Scientist: The target is a nuclear transport factor 2 family protein: MQKLQSLLIILFIILNACSKKKPSMEEEKIKLLINECYLNGALNTMKTQEMRRGYHKDFAIFYKEGTSLQKLPLENWITMVETYKNGPDHNNGLRNFKGEIAQIDITQDAAFVKLKLYRNNTLIFTDYITLLKFEKQWQIVTKIYHSHIKNPWVL

The starting nanobody, numbered sequentially along its chain, is: QVQLQESGGGLVQAGGSLRLSCTTSGFVLSFLAISWFRQAPGEEREFVGRIIIFNGSTRYADSVKGRFTISRDNAKNTFYLQMNSLKTEDTAVYYCAAGGFLDQRQYWGQGTQVTVSS

Predicted structure:
């Protein structure tokens, strides 16, 4: 009687541990979104149609200017990316980043990603990206960042 | 290649006005801002003002606020620094720069001399 109850309790604990894999499925969805809509969409291949798909329309990058908080809205950022893509130096390696996801943290319909961006094995940016799940789809809603070098957008 | 060239410098009397031009080429419009800096002899280069390319928003150093205005020719890749009520302290070499923000060293012009005589 007691040995069977102990085995059932152990099995219940094991089964509940296995059923806690749901965040890893949402984690993979977020990893794919970051890869397609940020790393490829905004940076490496500049597929800006993926930015429109993966980002909420009210997305912005927030950045500091002295003591002021400034905002770069999605459509203005897309315009900057497209202007670079169509410019004379679009293949000079400036936007060739390798991404390393340092952390994903998911609570229901809210998440953040800490992302490290390397160019030529040099750490250039640390990004903090936030997401919300609308209906059944994750969308990127904000980014803040730290630049580890003074001129990250100049070779 | 991104290239920047200042023009319009010269000698002007105190209280006068002068307009500098920054002519740009290449993909400068993909940057966040065009900025103006100045450097007097023996001094460090100092910020004058900047214009955000995508929305035209401007910011100025306190020393020039109300006297200087940055604008852009929408049909050309030319940016202007209108300098009014000039003082002898405004004497410097003026540079335009393209880049992300005020303290980022991106692409620089070669400079144009402004001399304000009393």
């Amino acid at each position: 009687m007691q040995k069977l109850q102990s085995l059932l309790i152990i099995l219940f604990i094991i089964l509940n541990a296995c059923s806690k894999k749901k965040p890893s499925m949402e984690e993979e969805k977020i990893k794919l979104l970051i890869n397609e809509c940020y790393l490829n969409g905004a940076l490496n291949t500049m597929k800006t149609q993926e930015m429109r798909r993966g980002y909420h329309k009210d997305f912005a990058i927030f950045y500091k200017e002295g003591t002021s908080l400034q905002k770069l809205p999605l459509e203005n950022w897309i315009t900057m990316v497209e202007t670079y893509k169509n410019g004379p130096d679009h293949n000079n390696g400036l936007r060739n980043f390798k991404g390393e996801i340092a952390q994903i943290d998911i609570t229901q319909d809210a998440a953040f990603v800490k992302l490290k961006l390397y160019r030529n094995n040099t750490l250039i940016f640390t990004d903090y990206i936030t997401l919300l799940k609308f209906e059944k789809q994750w969308q990127i809603v904000t980014k803040i960042y730290h630049s580890h070098i003074k001129n990250p957008w100049v070779l | 290649q991104v290239q920047l060239q200042e023009s319009g410098g010269g000698l002007v009397q105190a209280g006068g006005s002068l307009r500098l031009s920054c002519t740009t080429s290449g993909f400068v419009l993909s940057f966040l801002a065009i900025s103006w800096f100045r450097q007097a002899p023996g001094e460090e280069r100092e910020f004058v003002g900047r214009i955000i390319i995508f929305n035209g928003s401007t910011r100025y150093a306190d020393s020039v606020k109300g006297r200087f205005t940055i604008s852009r020719d929408n049909a050309k890749n030319t940016f202007y620094l209108q300098m009014n009520s000039l003082k002898t302290e405004d004497t410097a070499v003026y540079y335009c720069a393209a880049g992300g923000f005020l303290d980022q060293r991106q692409y620089w012009g070669q400079g144009t001399q402004v001399t304000v005589s009393s």

Colleague: All structures and binding effects here are computed estimates, untested by experiment.

Scientist: Assume R50N, F54L and F101Y are introduced into the nanobody. Is binding predicted to drop?

Colleague: Yes, it's predicted to drop, so the start remains the parent sequence. In CDR2, R50 forms a salt bridge with target E65, and F54 lies against target L72, P73 and N76. Losing the charge pair may matter, but the variant has no reliable pose, and no mutation can be singled out.

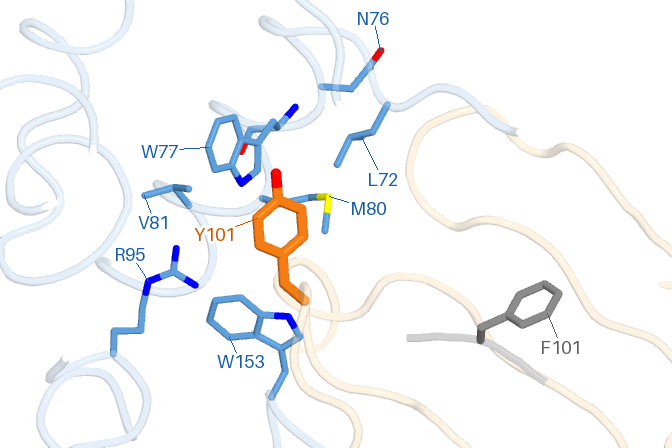
F101Y overlaid on the parent pose near target L72 and W153, with the old side chain gray, the new one orange and target residues blue. Only one of the repeated predictions is pictured each time, with dashes for its possible hydrogen bonds; some don't hold up in repeat predictions, and the text doesn't count them.

Scientist: L29T, S30T and R50H: good idea or bad idea for binding?

Colleague: Bad idea; predicted binding drops. In CDR1, L29 grazes target T83, while S30 rests on target T83 and Y84. Histidine is mostly neutral and probably replaces R50 poorly beside target E65, though the new contacts are uncertain.

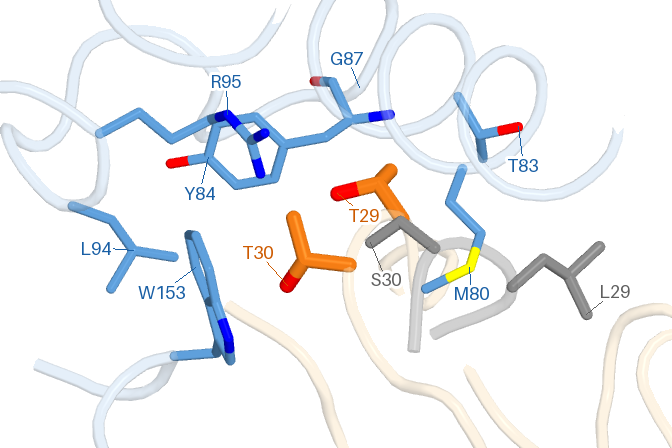
S30T and L29T overlaid on the parent pose near target T83 and Y84.

Scientist: Classify S30Y, F54Y and L102M together: enhancing, neutral or detrimental?

Colleague: Enhancing, by prediction, and this becomes the parent sequence. Y54 keeps the phenylalanine's packing and adds a hydrogen bond to the backbone of target K71, presumably through its hydroxyl. In CDR3, M102 reaches target Y145, where leucine had no consistent partner. Y30 still meets target T83 and Y84. The pose also shifts, so the credit belongs to the set.

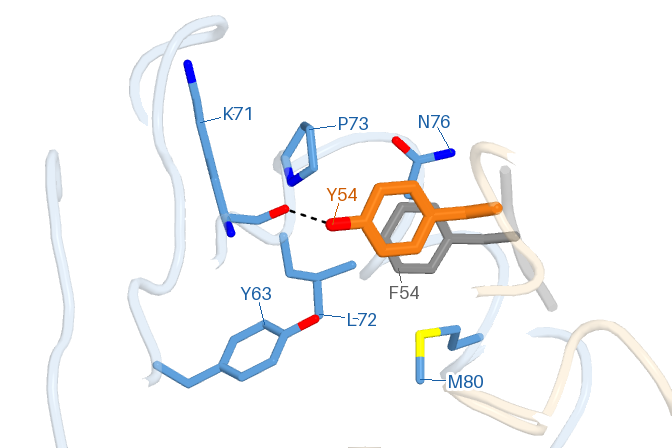
F54Y beside target K71, L72, P73 and N76.

Scientist: Suppose R50F, G100K and F101L go in. Does predicted binding fall?

Colleague: Yes, sharply, and the binder can't be placed with confidence. Phenylalanine cannot keep R50's salt bridge to target E65, leucine removes a ring now lying against target I61 and L72, and lysine adds bulk and charge to CDR3. Any of these could contribute.

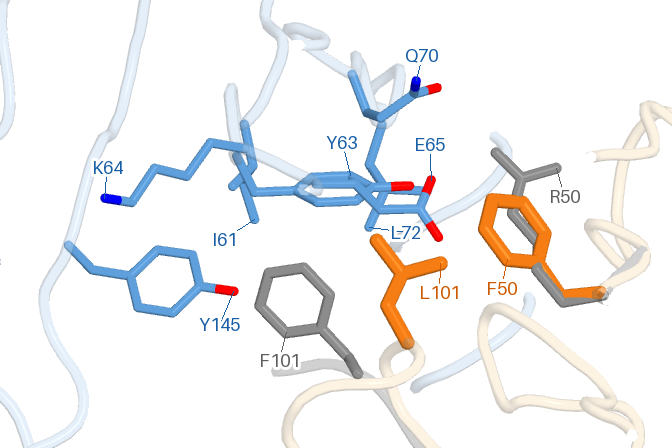
F101L and R50F overlaid on the parent pose near target I61, E65 and L72.

Scientist: What about G100S with F101M, good idea or bad?

Colleague: Good idea; predicted affinity rises, and both join the parent sequence. G100 had no stable contact, whereas S100 brushes target Y84 and W153. M101 keeps target L72 and trades I61 for W153. As the pose shifts, binder F37 and R50 engage target L155, while binder Q106 leaves target V154. Flexible methionine may help the loop settle against the target's C-terminal tail, but neither mutation is tested alone.

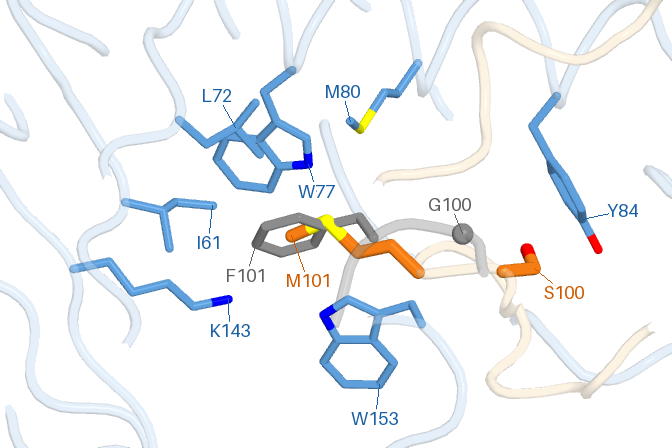
F101M and G100S among target L72, Y84 and W153.

Scientist: How would you classify Y54F, D103Y and R105Y?

Colleague: Strongly detrimental in the prediction, with no dependable pose. In the parent sequence, Y54 bonds to the backbone of target K71, D103 hydrogen-bonds to target Y84 and N92, and R105 pairs with target D89. Removing a hydroxyl and both charges plausibly undoes those polar links.

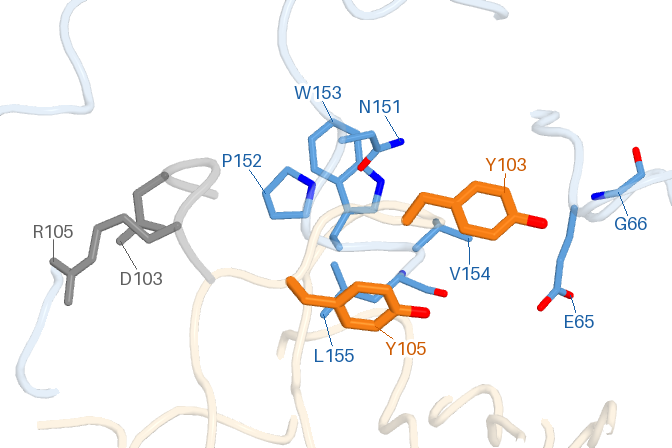
D103Y and R105Y overlaid on the parent pose near target P152, W153 and L155.

Scientist: Assume G99D alone. Is binding expected to drop?

Colleague: Yes, it's expected to drop a long way. G99, in CDR3, only skims target P152, W153 and L155. The variant's placement is unresolved, but there may be little room for a side chain here, and a carboxylate would suit those nonpolar neighbors poorly.

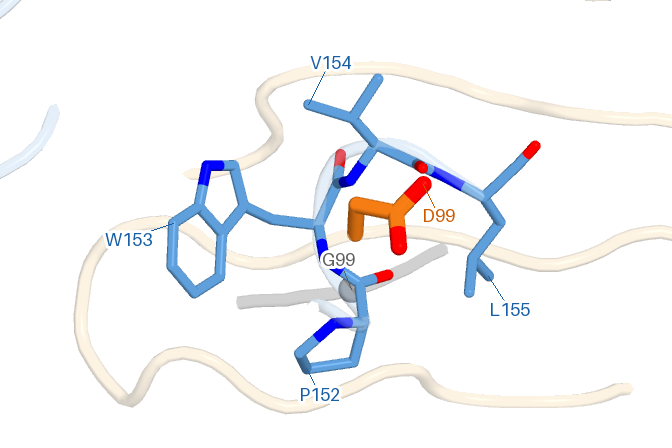
G99D overlaid on the parent pose beside target P152, W153 and L155.

Scientist: Is Q104R a good idea for binding?

Colleague: A bad one; predicted binding falls steeply. Q104, in CDR3, hydrogen-bonds to target R119 and nestles against target F125, I149, P152 and W153. No convincing pose emerges with arginine, whose length and positive charge probably fit badly beside another arginine.

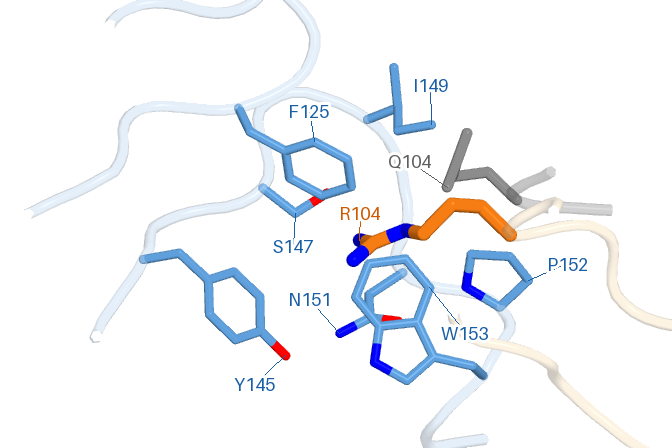
Q104R overlaid on the parent pose near target F125, I149 and W153.

Scientist: L29N with G99I: enhancing, neutral or detrimental?

Colleague: Predicted to be very detrimental, leaving the binding geometry unclear. L29 now rests on target T79 and T83, a helix contact that polar asparagine may weaken. Isoleucine at binder position 99 could crowd the target's tail, consistent with G99D.

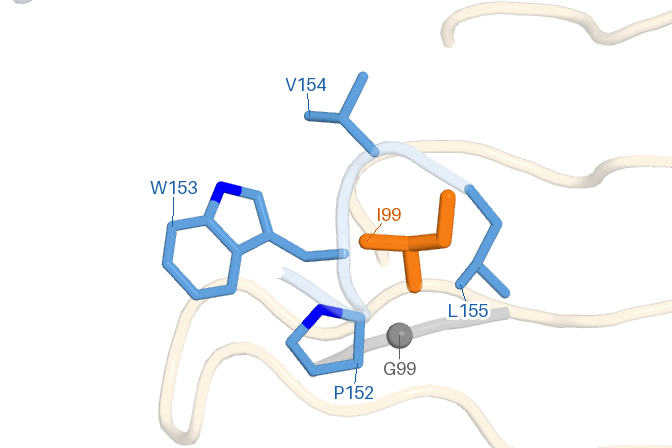
G99I overlaid on the parent pose beside target P152, W153 and L155.

Scientist: If D103G is introduced, is binding predicted to weaken?

Colleague: Yes, it's predicted to weaken. D103 hydrogen-bonds to target Y84 and N92 and leans on Y84 and L94; glycine retains only a glancing contact with L94. Neighboring binder M102 gains target F125 but loses M46 and V81, and binder R50 loses its bond to the backbone of target L155. The aspartate seems both to grip the target and to position CDR3.

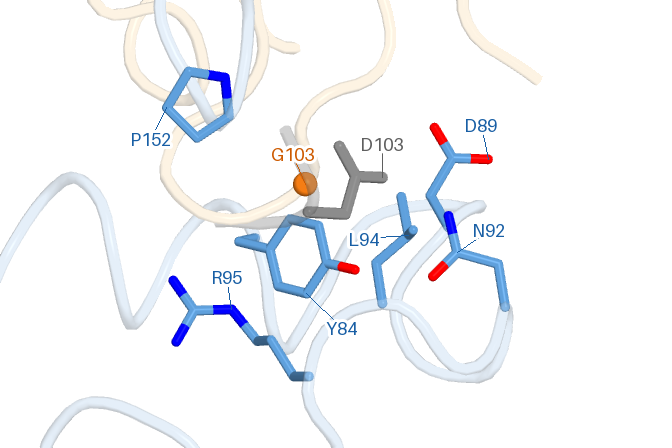
D103G beside target Y84, N92 and L94.

Scientist: F27Y, Y30N and D103R: good idea or bad?

Colleague: Bad; modeled binding is much weaker, with no trustworthy pose. In CDR1, F27 covers target T83, G87 and P88, while Y30 contacts target M80, T83 and Y84 and bonds to D89. Reversing the charge at binder position 103 probably disrupts its hydrogen bonds, but the CDR1 mutations may contribute too.

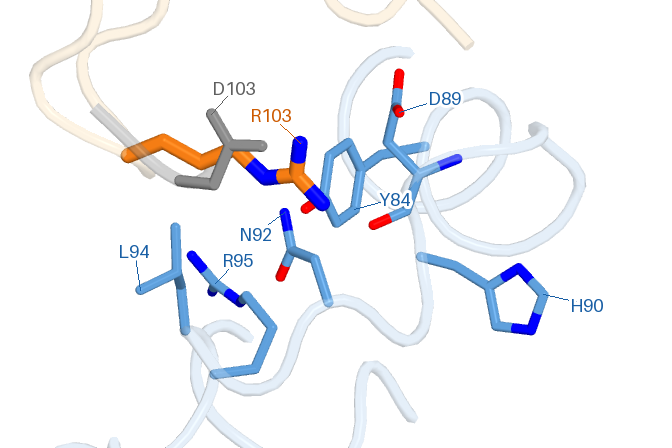
D103R overlaid on the parent pose near target Y84, N92 and R95.

Scientist: Classify Y30S, which restores the starting residue.

Colleague: Strongly enhancing, by prediction, so S30 enters the parent sequence. Serine keeps target T83 and Y84 but gives up M80 and the hydrogen bond to D89. Framework F47 gains target L155, while binder F37 and Q106 lose it and R50 loses its bond to that residue's backbone. These contacts don't readily explain the gain; perhaps a small residue sits more comfortably against the helix. Tyrosine arrived in a favorable set, which shows why grouped mutations deserve separate checks.

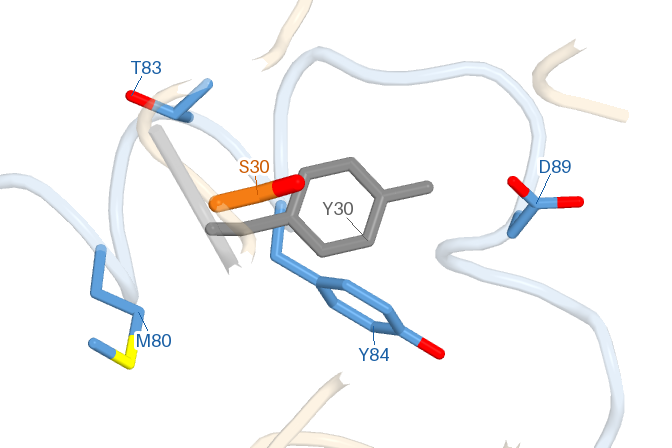
Y30S beside target M80, T83, Y84 and D89.

Scientist: Assume S57R, G99V and Y107R. Does computed affinity drop?

Colleague: Yes, greatly, and the complex has no settled arrangement. Binder S57 just grazes target Q70, G99 skims target P152, and Y107 lies against target D89. Every variant replacing G99 so far fares badly, suggesting a need for glycine's size or flexibility, although valine isn't isolated here.

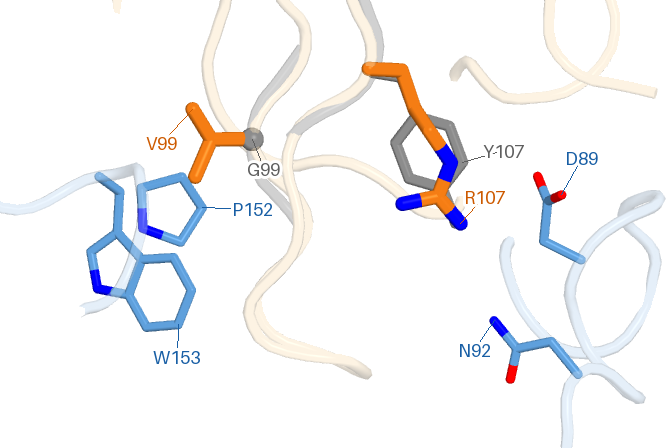
G99V and Y107R overlaid on the parent pose near target D89, P152 and W153.

Scientist: And F27I, good idea or bad?

Colleague: Bad idea; predicted affinity declines. Isoleucine keeps target T83, G87 and P88 but misses N86, and binder V2 loses target P88. A flat ring probably covers this junction of helix and loop better than a branched chain.

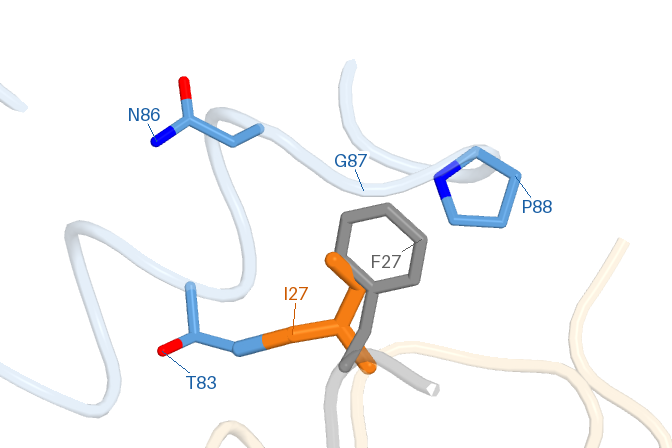
F27I against target T83, N86, G87 and P88.

Scientist: Is R105L enhancing, neutral or detrimental?

Colleague: Predicted to be highly detrimental, without a credible pose. In this parent sequence, R105 simply rests against target L94. Leucine might seem suited to that, so the contact doesn't explain the loss. Arginine's reach or charge may matter, given its earlier pairing with target D89.

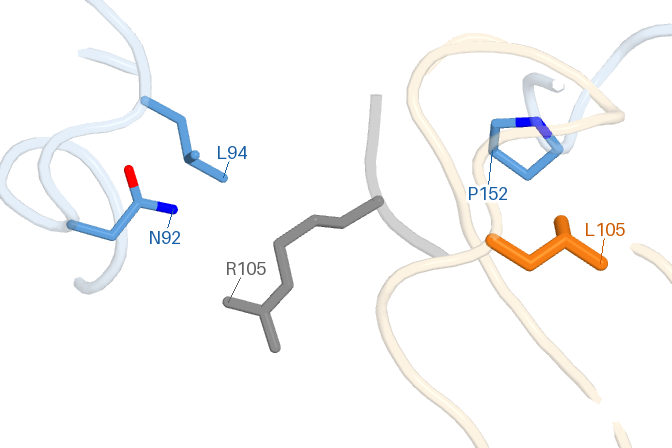
R105L overlaid on the parent pose near target N92, L94 and P152.

Scientist: Suppose S30T is made. Is binding predicted to drop?

Colleague: Yes, the predicted drop is large. Threonine touches target T83 and Y84 just as serine does, although binder F47 loses target L155. The local contacts don't account for so large an effect. Taken with Y30S, it suggests that even an extra methyl group here disturbs how the binder sits.

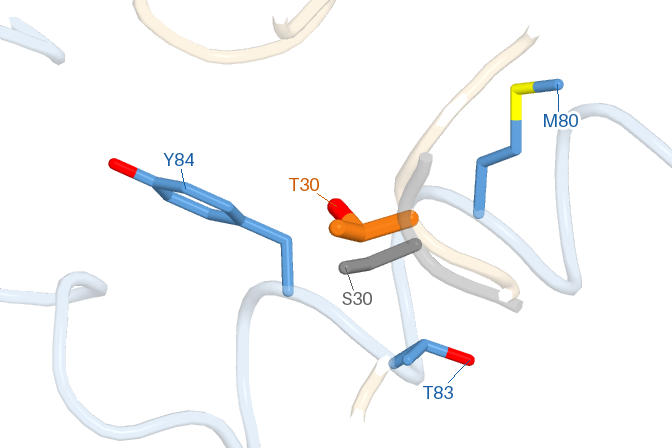
S30T beside target M80, T83 and Y84.

Scientist: R50V by itself: good idea or bad?

Colleague: Bad; expected binding falls heavily, and the pose becomes uncertain. R50 forms a salt bridge with target E65, hydrogen-bonds to the backbone of target W153 and lies along L155. Short, nonpolar valine can supply neither polar interaction, so it probably fails to link the target's strand and tail.

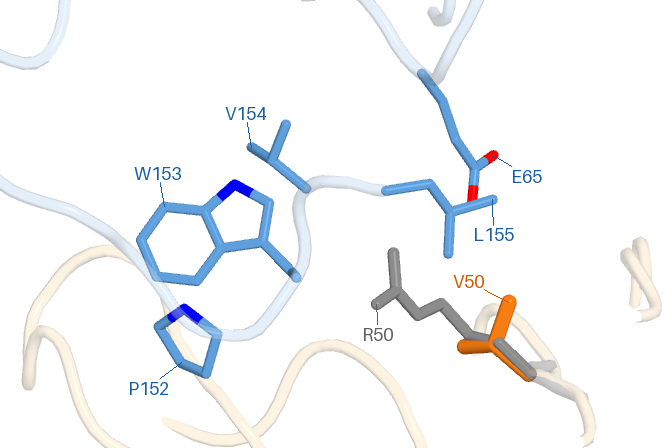
R50V overlaid on the parent pose near target E65, W153 and L155.

Scientist: Classify the effect of Y54M with Q104D.

Colleague: Strongly detrimental to predicted affinity. M54 keeps target P73 and N76 but loses Y63, K71 and L72, including the tyrosine's hydrogen bonds. D104 forms a salt bridge with target R119 and touches I124 and I149, yet loses F125 and W153. Elsewhere, binder L29, F47 and D103 lose target T79, L155 and N92, respectively. The new charge pair apparently cannot offset these losses.

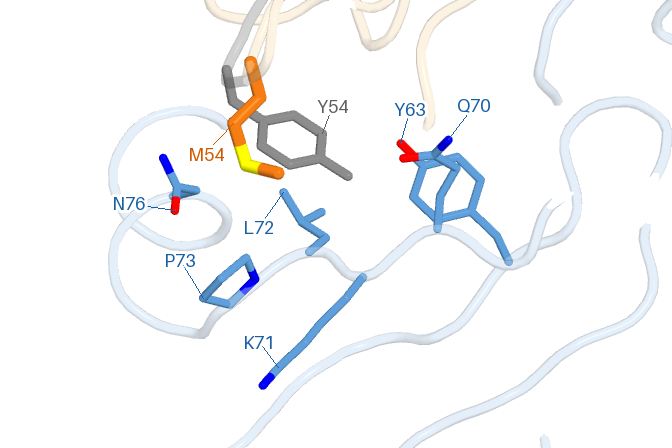
Y54M beside target Y63, K71, L72, P73 and N76.

Scientist: Which variant ranks highest overall?

Colleague: The one differing from the start by F54Y, G100S, F101M and L102M. It is predicted to bind far better than the start, with a confidently modeled interface. Its sequence is: QVQLQESGGGLVQAGGSLRLSCTTSGFVLSFLAISWFRQAPGEEREFVGRIIIYNGSTRYADSVKGRFTISRDNAKNTFYLQMNSLKTEDTAVYYCAAGSMMDQRQYWGQGTQVTVSS

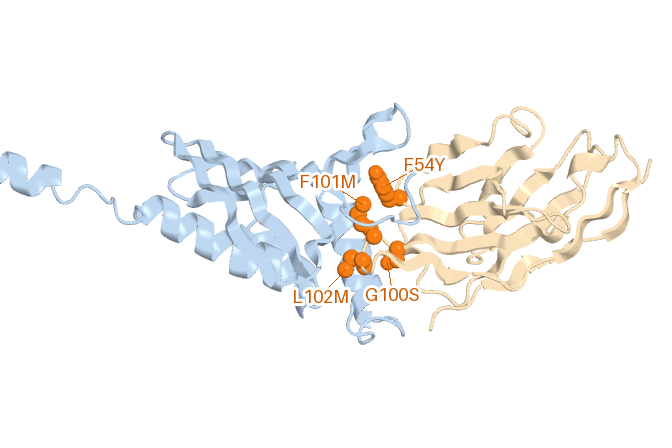
The final complex, with the target pale blue, the binder pale orange and side chains differing from the start as orange spheres.

Scientist: So what does this target want from a binder?

Colleague: In CDR1, the predictions favor aromatic F27 over target G87 and P88, and small S30 against target T83 and Y84. In CDR2, they favor positive R50 facing target E65, which binder R59 also engages, and Y54, whose ring and hydroxyl suit target Y63 and K71 through P73.

In CDR3, they favor D103 bonding to target Y84 and N92, neutral Q104 beside target R119, and R105 against target L94. They also favor S100 and flexible, nonpolar methionines, M101 against target M80 and W153 and M102 against target M46, V81 and Y84, though that support comes only from grouped mutations.

On the binder, the predictions argue against replacing G99, enlarging S30, removing the ring at 27, stripping the charged side chains from 50, 103 or 105, and placing a positive charge at 104.